Q: The target is an ATPase from Pseudomonadaceae, possibly just one domain of it, and the binder is a minibinder of 90 residues. Here are the two chains we start from.
Target sequence: MKIERFEDLIDWTRDTHNLLARCMARCSDKHEETRAKWLLVYIADHERALAETIDKIEKHADPKALHTWIYDYLARNPVLRNQACKSYDTMTVEEISLDIFLTHNQVIDLYRSLARRAEIDGARELAEDLLRLEEHETMRLAQQVNRIHEM
Starting binder: NKEEEEEFEMRYYYLLFRLKTTLEEIKEAKENKKKGSIVYDFFYEQLVKEFKSALKQAFSLLDENNFDSDKKKKKVKKVEKKFEELVKKQ

A model of the two together, with the target as the first chain:
Amino acid sequence: MKIERFEDLIDWTRDTHNLLARCMARCSDKHEETRAKWLLVYIADHERALAETIDKIEKHADPKALHTWIYDYLARNPVLRNQACKSYDTMTVEEISLDIFLTHNQVIDLYRSLARRAEIDGARELAEDLLRLEEHETMRLAQQVNRIHEM
Amino acid sequence: NKEEEEEFEMRYYYLLFRLKTTLEEIKEAKENKKKGSIVYDFFYEQLVKEFKSALKQAFSLLDENNFDSDKKKKKVKKVEKKFEELVKKQ
């Protein structure tokens, strides 16, 4: 996977959320602890919906923003890694929660950095929109995770 | 048997919580759509989809088990009715 243009980063983001959704849904079927199963089902549903939203945003975005070259920005940041499906079925609620927040925070940091450095107005605005989406979705995730912990 | 009923009860209350909190988020997102950003439009659509998914899970839970669920179905239907009123076109 090569990320050179803004659209490549958005594709990676969508694919990351889709991978999480599929993996967590599969692991929820195998997990033996009730609250962990519910958490995995919720996160899978959440991540799938988020991936669909990101895909729609990309499809309706300004082509000039999407085709913006971001390679130089990425050269100064750590290489994005492909997420592999982890064995969430063997993790506790706490371990699953830490992992999903770590992933979301990494995505947030990438879009925050891009929004700060983008020179083209359309690209900066799109990056800010995607940053706001990811931040808001992470707060929603935290609300539901906290409820499951209390149960 | 008893453990299964307890799991059913906990699952129901969790799904009901999901439905109620998502409904409040839809209300807030509906106001944010007035700002005109395409992101708010798609975020609203996402919340509607998430509500419908949780609703399907709730009815599936209540329809597919051996426990008395008539009161619970009425509560879920009340939330569904509030959702339908909220997303109704102007």
């Amino acid at each position: 996977m090569k990320i050179e243009r803004f659209e490549d980063l958005i594709d990676w983001t969508r694919d990351t959320h889709n991978l999480l959704a599929r993996c967590m849904a599969r692991c929820s079927d195998k997990h033996e602890e009730t609250r962990a199963k519910w958490l995995l089902v919720y996160i899978a549903d959440h991540e799938r919906a988020l991936a669909e939203t990101i895909d729609k945003i990309e499809k309706h975005a300004d082509p000039k923003a999407l085709h913006t070259w971001i390679y130089d920005y990425l050269a100064r940041n750590p290489v994005l890694r492909n997420q592999a499906c982890k064995s969430y079925d063997t993790m506790t609620v706490e371990e699953i929660s830490l992992d999903i927040f770590l992933t979301h925070n990494q995505v947030i940091d990438l879009y925050r950095s891009l929004a700060r450095r983008a020179e083209i107005d359309g690209a900066r605005e799109l990056a800010e929109d995607l940053l706001r989406l990811e931040e808001h979705e992470t707060m929603r995730l935290a609300q539901q995770v906290n409820r499951i912990h209390e149960m | 048997n008893k453990e299964e009923e307890e799991e059913f009860e906990m699952r129901y209350y969790y799904l009901l919580f999901r439905l109620k909190t998502t409904l409040e988020e839809i209300k807030e997102a509906k106001e944010n759509k007035k700002k005109g950003s395409i992101v708010y439009d798609f975020f609203y659509e996402q919340l509607v989809k998430e509500f419908k998914s949780a609703l399907k899970q709730a009815f599936s839970l209540l329809d597919e088990n051996n426990f008395d669920s008539d009161k619970k179905k009425k509560k879920v239907k009340k939330v569904e009715k509030k959702f339908e009123e909220l997303v109704k076109k102007q």
How does the starting design sit on the target?

A: It lays two helices against a mostly helical face. On the binder's helix 1, M10 and Y14 sit near the target's M151, with M10 also on W38 and Y14 on I148, while F17 lies along Q144 and R147. On helix 2, I38, V39 and F42 cover a patch around the target's I57 and H60, and F43 rests against H136, E137 and R140. Charge matters too: binder E25 and E50 both pair with target R140, E45 pairs with K56, and K49 pairs with E52. Less comfortably, K49 also lies near K56, and E50 near E137. Everything here, poses and binding outcomes alike, is a computational estimate drawn from predicted interfaces; none of it has been measured. "The baseline" means the best design so far.

Q: Take M10L and E25I on helix 1 with I38M on helix 2. Is this mutant predicted to bind the target more strongly?

A: Yes, it is predicted to bind much more strongly, and all three mutations join the baseline. L10 keeps M10's contacts with W38 and M151. I25 gives up the salt bridge with R140 but still lies against it. M38 reaches I57 and A61 as well as H60, and binder Y14 picks up Y42 and Q144. Some contacts go, including E45's salt bridge with K56. The wider nonpolar contact from M38 may help, but the three mutations can't be separated.

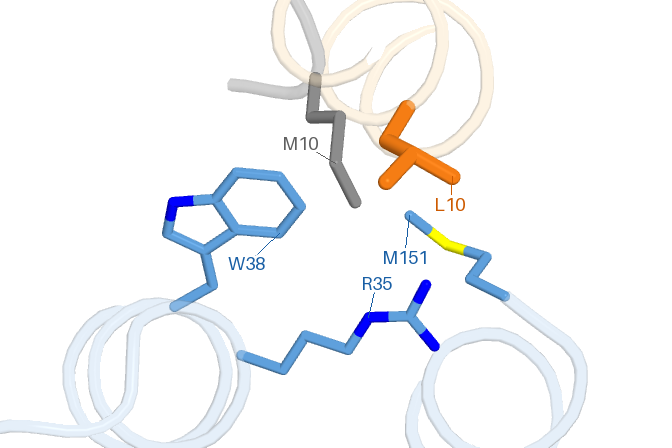
Close-up of M10L, with the old side chain in gray, the new one in orange and target residues R35, W38 and M151 in blue. Only one of the repeated predictions is pictured each time, with dashes for its possible hydrogen bonds; some don't hold up in repeat predictions, and the text doesn't count them.

Q: Next, E4D, Q46E and F51Y. Weaker or stronger: the binder with these three?

A: Weaker, by a wide margin, in the prediction, so the baseline stays. Binder residues 4 and 51 have no steady contact with the target, whereas Q46, on helix 2, rests on A49. The mutant's pose is too uncertain for its new contacts to be read. One possible cost is the negative charge that Q46E brings towards the target's acidic E52, though the trial doesn't isolate it.

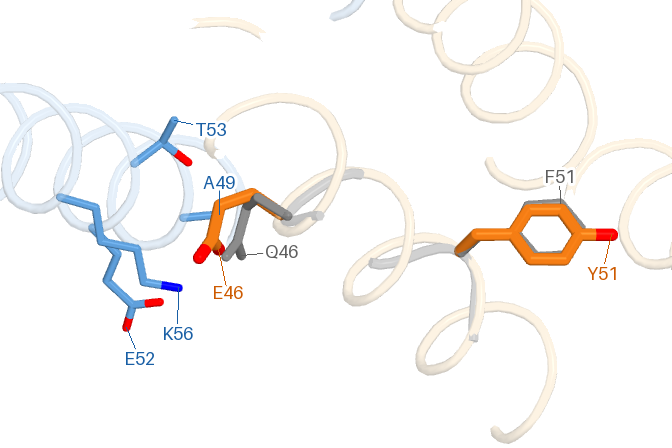
Close-up of Q46E and F51Y, the mutant laid onto the earlier design's pose, with target residues A49, E52, T53 and K56.

Q: Now L10W and T22D on helix 1, plus M38L on helix 2. Is this mutant a weaker or stronger partner for the target?

A: Much weaker, it appears from the prediction, and none of the three is kept. W10 holds W38 and gains T34 but loses M151, and neighbouring Y14 loses M151 and Q144. L38 keeps only a faint touch on H60, where M38 also covers I57 and A61. D22 actually gains a salt bridge with R140, so that contact doesn't explain the drop. Tryptophan may simply be too bulky for this spot.

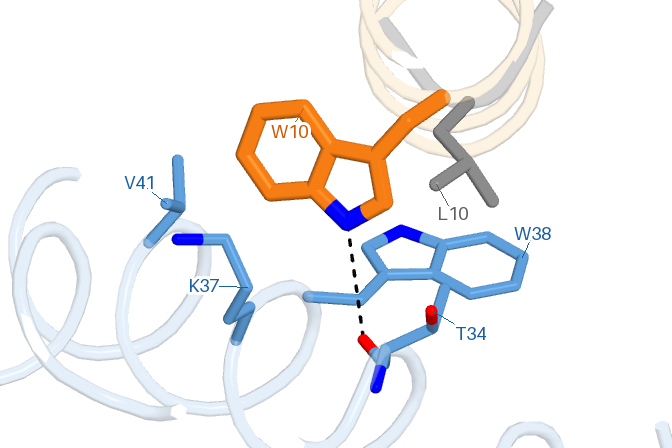
Close-up of L10W, the old binder laid onto the new pose, with target residues T34, K37, W38 and V41.

Q: Then E4D, L10Q and Y14L, all on helix 1. Gain, loss or no change?

A: A predicted gain, and all three mutations are carried forward. D4, like E4, has no steady contact. Q10 keeps the same partners as L10, W38 and M151. L14 lets go of Y42 and of Y14's side-chain contact with Q144, but it adds W38 and R147, stays on I148 and M151, and keeps the backbone H-bond to Q144. A compact, greasy leucine plausibly suits W38, I148 and M151, although the gain belongs to the trio.

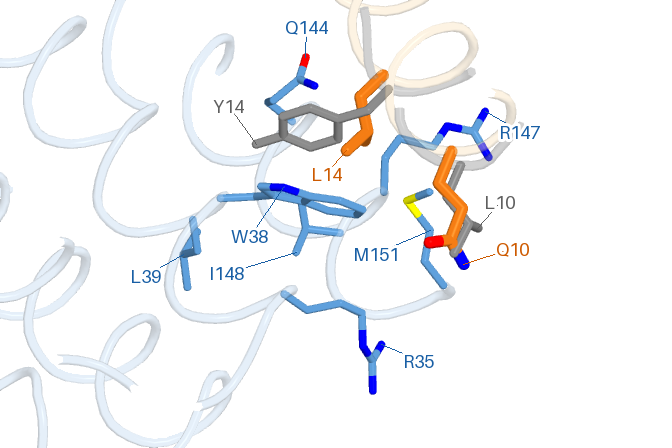
Close-up of Y14L and L10Q, with target residues R35, W38, L39, Q144, R147, I148 and M151.

Q: What about E7P and E28V on helix 1, with V39I on helix 2? Is this mutant worth pursuing for binding?

A: No, it is predicted to bind far worse, and the baseline stands. In that baseline E7 lies against W38, E28 only grazes H136, and V39 sits on I57 and D129. The mutant has no pose reliable enough to show what replaces those contacts. Proline tends to disrupt a helix, so E7P is a plausible culprit, but not a proven one.

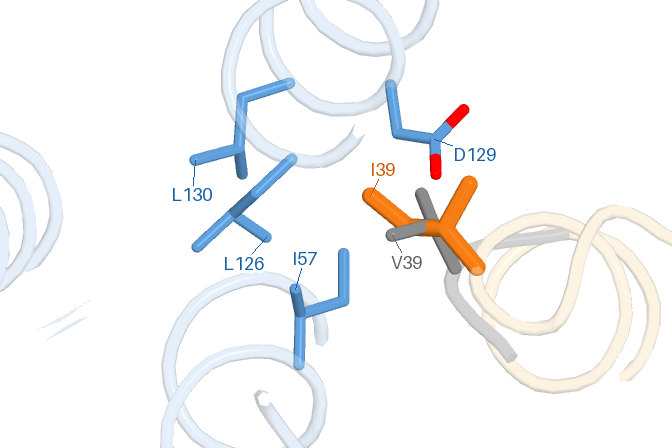
Close-up of V39I, with target residues I57, L126, D129 and L130.

Q: Consider L14V with F17L, two trims on helix 1. How is the thermodynamic favourability of binding affected?

A: It is predicted to go down sharply, so neither mutation stays. V14 keeps R147 and the backbone H-bond to Q144 but loses W38, I148 and M151. L17 still touches Q143 and R147 but no longer Q144. Binder R18 gains an H-bond to Q144, while Y13 loses one to R147. The likely reason is that the smaller side chains fill less of the nonpolar surface.

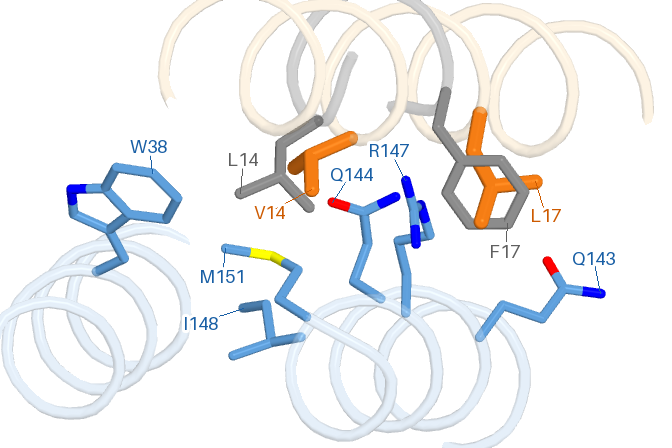
Close-up of L14V and F17L, with target residues W38, Q143, Q144, R147, I148 and M151.

Q: On helix 2, try F42H, E45R and E50I. Is this mutant predicted to bind more strongly?

A: No, it is predicted to bind much more weakly, and the baseline is unchanged. H42 holds on to K56 but loses I57 and H60. R45 drops E45's faint touch on K56. I50 reaches D45 and A49 but gives up E50's salt bridge with R140. The whole pose shifts, and E7 and Q10 on helix 1 come away from W38. Histidine, smaller and more polar than phenylalanine, probably covers I57 less well, though it shares the blame with two other mutations.

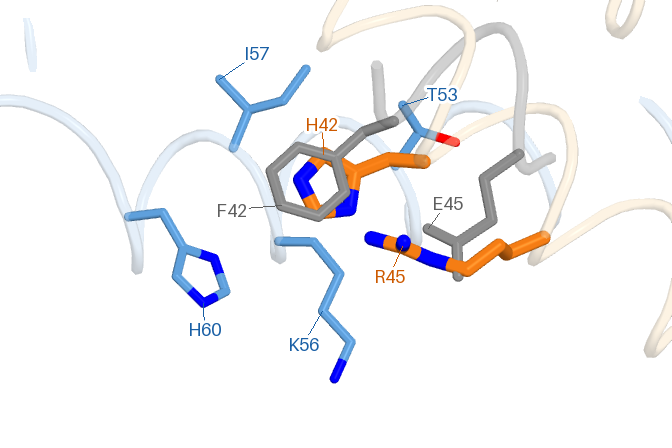
Close-up of F42H and E45R, with target residues T53, K56, I57 and H60.

Q: Here are E28D on helix 1 and E45Y and E50A on helix 2. Weaker or stronger?

A: Weaker, and by a lot, according to the prediction; all three are dropped. In the baseline E28 and E45 make only marginal contact, with H136 and K56 respectively. E50 does more: it touches A49 and pairs with R140, despite lying near the like-charged E137. The mutant's pose can't be trusted in detail, but alanine has no charge with which to hold R140, which may be part of the loss.

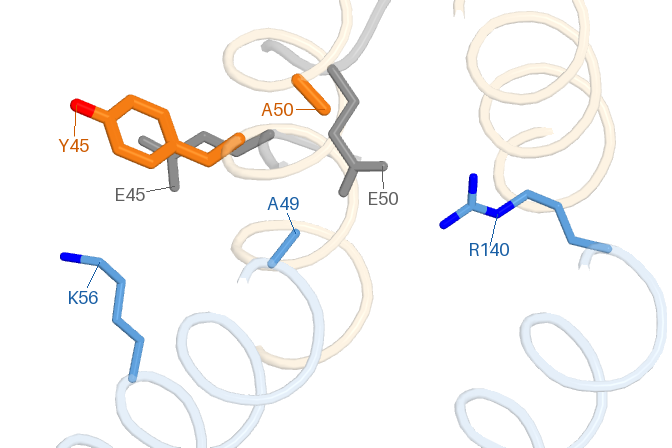
Close-up of E50A and E45Y, with target residues A49, K56 and R140.

Q: Now R11F on helix 1 and A54V on helix 2. Is this mutant a weaker or stronger partner for the target?

A: Stronger, it appears from the prediction, and both mutations enter the baseline. F11 rests on W38, just as R11 did, and residue 54 has no steady contact either way. Around them, binder R18 gains a salt bridge with D45 and a contact with Q144, and I25 reaches H136. E50 leaves A49 but also escapes the repulsion from E137. An aromatic ring is a natural match for W38, which may favour F11, but A54V came along with it.

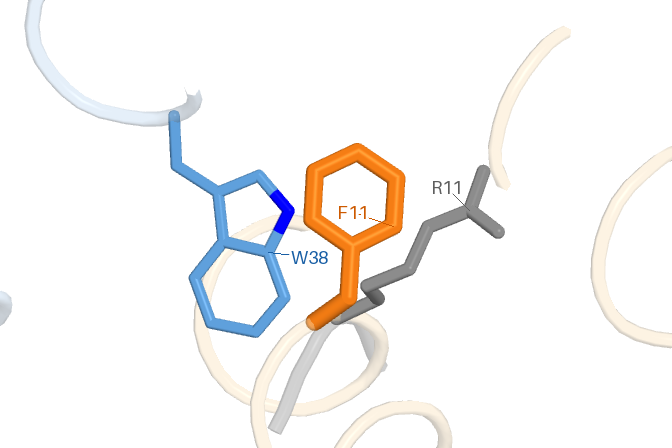
Close-up of R11F, with target residue W38.

Q: Q46E comes up again on helix 2, this time with Q57K. Gain, loss or no change?

A: A predicted loss, so the baseline holds. Q46 touches A49 and H-bonds to E52. E46 swaps those for T53 and a salt bridge with K56, but it now sits close to E52 with the same charge. K57 gains a salt bridge with D45, and I25 loses H136. Repulsion from E52 is a reasonable explanation, since the new salt bridges evidently don't make up the difference.

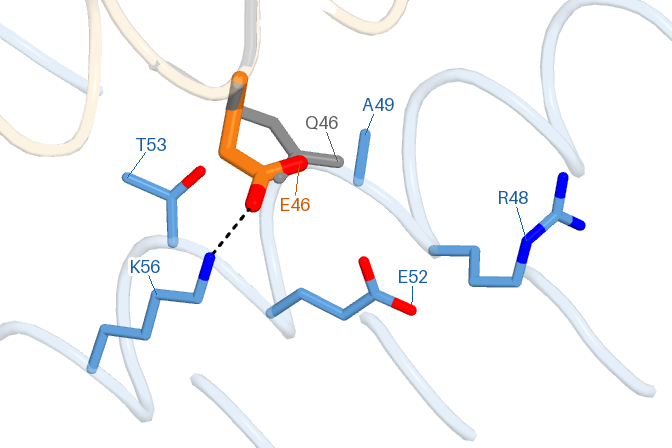
Close-up of Q46E, with target residues R48, A49, E52, T53 and K56.

Q: And Q46E with F8L and L47V? Is that mutant worth pursuing for binding?

A: No, it is predicted to bind far worse, and nothing is kept. E46 behaves as it does beside Q57K, gaining K56 and T53 but crowding E52 with like charge. Residue 8 makes no steady contact before or after, and V47 keeps only part of L47's slight contact, touching R140 but not E137. Elsewhere, L14's backbone H-bond to Q144 and Y40's H-bond to H136 disappear. The clash of charges at E52 again fits, without accounting for the full size of the drop.

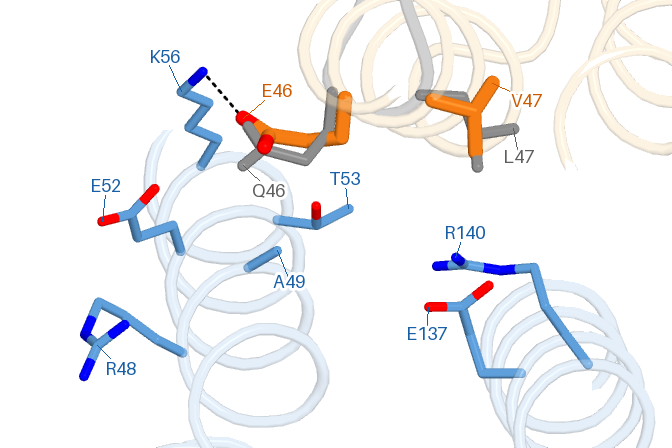
Close-up of Q46E and L47V, with target residues R48, A49, E52, T53, K56, E137 and R140.

Q: Pair Q46E with F51Y instead. How is the thermodynamic favourability of binding affected?

A: It is predicted to go down steeply, and the baseline stays. This time E46 shows only the like charge near E52, with no compensating salt bridge to K56. Position 51 has no steady contact as F or Y. Y40 loses both its H-bond and its packing against H136, and I25 leaves H136 too. An acid facing E52 remains the simplest reading, though F51Y may contribute indirectly.

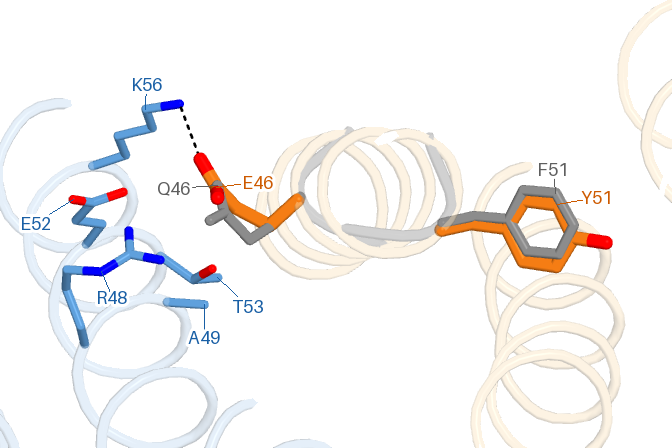
Close-up of Q46E and F51Y, with target residues R48, A49, E52, T53 and K56.

Q: Next, E7G on helix 1 with L47V and Q57K on helix 2. Is this mutant predicted to bind more strongly?

A: No, it is predicted to bind much more weakly, so the baseline is untouched. E7 lies against T34 and W38, L47 skims E137 and R140, and Q57 has no steady contact. The mutant's pose is unreliable, so the replacements can't be judged contact by contact. Glycine lacks a side chain to cover T34 and W38, and that is a plausible part of the loss.

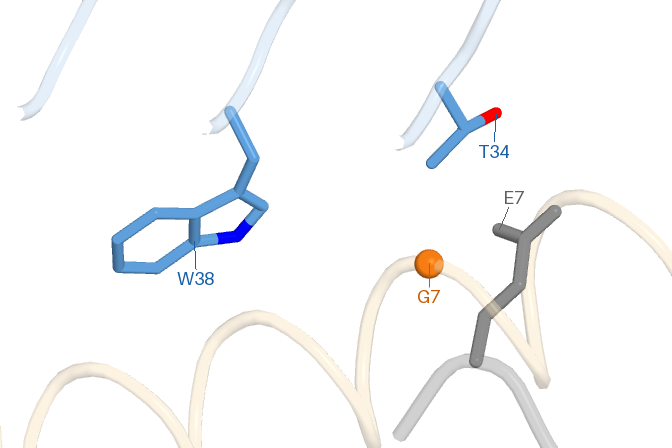
Close-up of E7G, with target residues T34 and W38.

Q: V39I returns on helix 2, together with L61Y. Weaker or stronger?

A: Weaker, in the prediction, and both mutations are set aside. I39 keeps V39's contacts with I57 and D129, and residue 61 has no steady contact in either form. The losses are next door: S37 gives up its H-bond to D129, and M38 comes off I57 and A61. The extra bulk of isoleucine may disturb these neighbours.

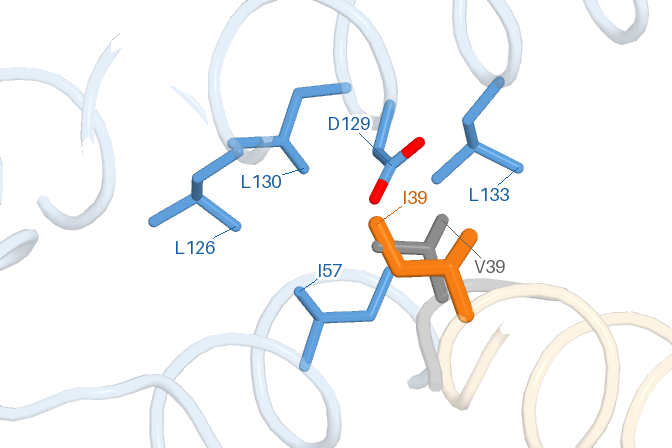
Close-up of V39I, with target residues I57, L126, D129, L130 and L133.

Q: What if V39I is joined by Y12A on helix 1? Is this mutant a weaker or stronger partner?

A: Much weaker, it appears from the prediction, and the baseline remains. I39 even adds L130 to I57 and D129, yet S37 and M38 suffer the same losses as they do beside L61Y. Y12 has no steady contact with the target, nor does A12. The contacts therefore don't explain why the drop is so large.

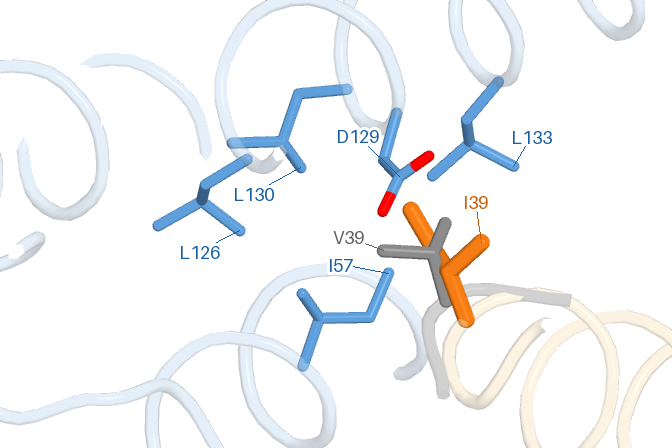
Close-up of V39I, with target residues I57, L126, D129, L130 and L133.

Q: Now V39I and L61Y together again, with R18D added on helix 1. Gain, loss or no change?

A: A large predicted loss, and none of it is kept. Without R18D, the same pair on the same baseline gives a smaller loss, so R18D appears to make things worse in that setting. R18 touches Y42 and Q144 and forms a salt bridge with D45. The mutant's pose is too unsure to read, but an aspartate in that place would be expected to repel D45 instead of pairing with it.

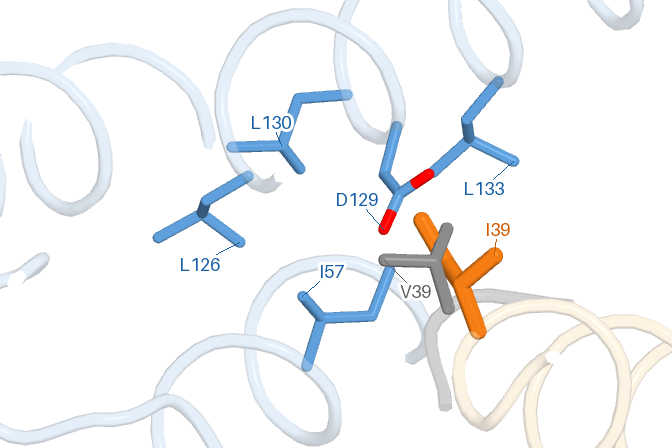
Close-up of V39I, with target residues I57, L126, D129, L130 and L133.

Q: Try Q10L on helix 1 with V39A and Y40V on helix 2. Is this mutant worth pursuing for binding?

A: No, it is predicted to bind worse, and the baseline stands. L10 keeps M151 but loses W38. A39 still touches I57 and D129, while V40 loses everything Y40 has on H136, the H-bond included. T21 gains an H-bond to Q144, but L14's backbone H-bond there goes, as does S37's to D129. Valine's inability to H-bond through its side chain probably matters, though three mutations share the result.

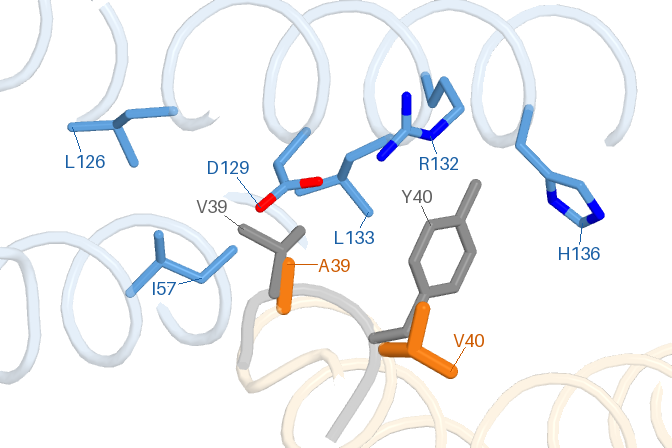
Close-up of V39A and Y40V, with target residues I57, L126, D129, R132, L133 and H136.

Q: And Q10Y with E28H, both on helix 1? How is the thermodynamic favourability of binding affected?

A: It is predicted to go down by a wide margin, so the baseline keeps Q10 and E28. Q10 sits on W38 and M151, and E28 only brushes H136. No trustworthy pose shows where Y10 or H28 would go. Bulk at position 10 is a plausible problem, as the L10W mutant also fares badly.

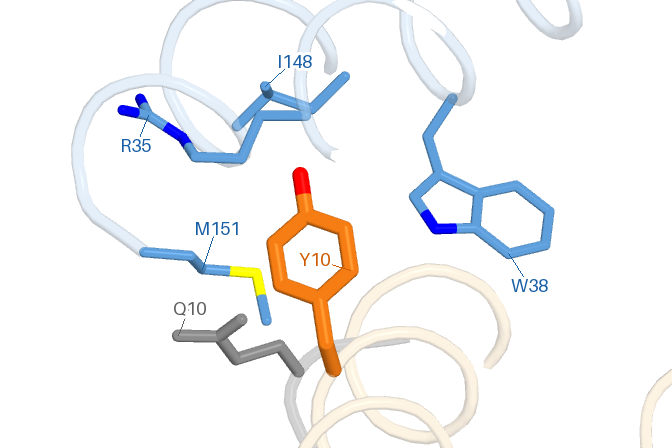
Close-up of Q10Y, with target residues R35, W38, I148 and M151.

Q: Which design is best overall, then?

A: The one completed by R11F and A54V. Relative to the start it carries E4D, M10Q, R11F, Y14L, E25I, I38M and A54V, and it is predicted to bind far more strongly than the starting design.
Best design: NKEDEEEFEQFYYLLLFRLKTTLEIIKEAKENKKKGSMVYDFFYEQLVKEFKSVLKQAFSLLDENNFDSDKKKKKVKKVEKKFEELVKKQ

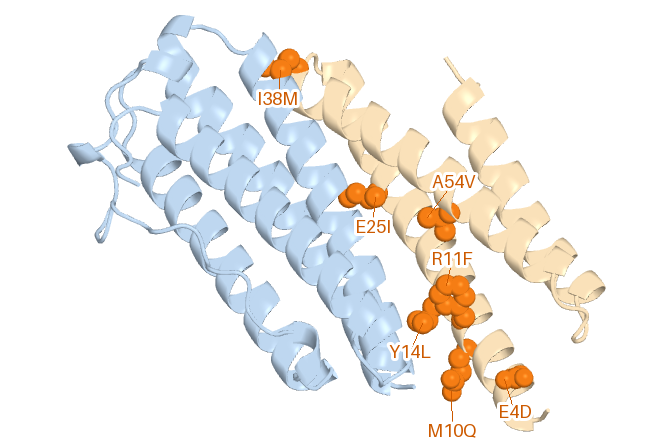
The whole final complex, with the target in pale blue, the binder in pale orange and the side chains that differ from the start as orange spheres.

Q: So what does this target want from a binder?

A: The predictions favor a nonpolar helix 1 around W38, I148 and M151, with leucine at 14 and phenylalanine at 11 and 17. Position 10 takes a slim side chain: M, L and Q all appear in successful designs, while W and Y accompany large losses. I25 works beside H136 and R140.

On helix 2, M38, V39 and F42 cover the patch around I57. Valine looks best at 39, since both I and A come with losses, though never on their own. Y40 is worth keeping for H136.

Charge needs matching. R18 suits D45, and E50 suits R140; replacing E50 with I or A accompanies large losses. Q46 should stay neutral, because Q46E falls in all four of its trials, always in company, and E52 is close by.

Finally, avoid proline or glycine at position 7, and be wary of changes at E28, which fare badly as V, D or H. Most of these lessons come from mutations made together, so they are leads to test singly, not settled rules.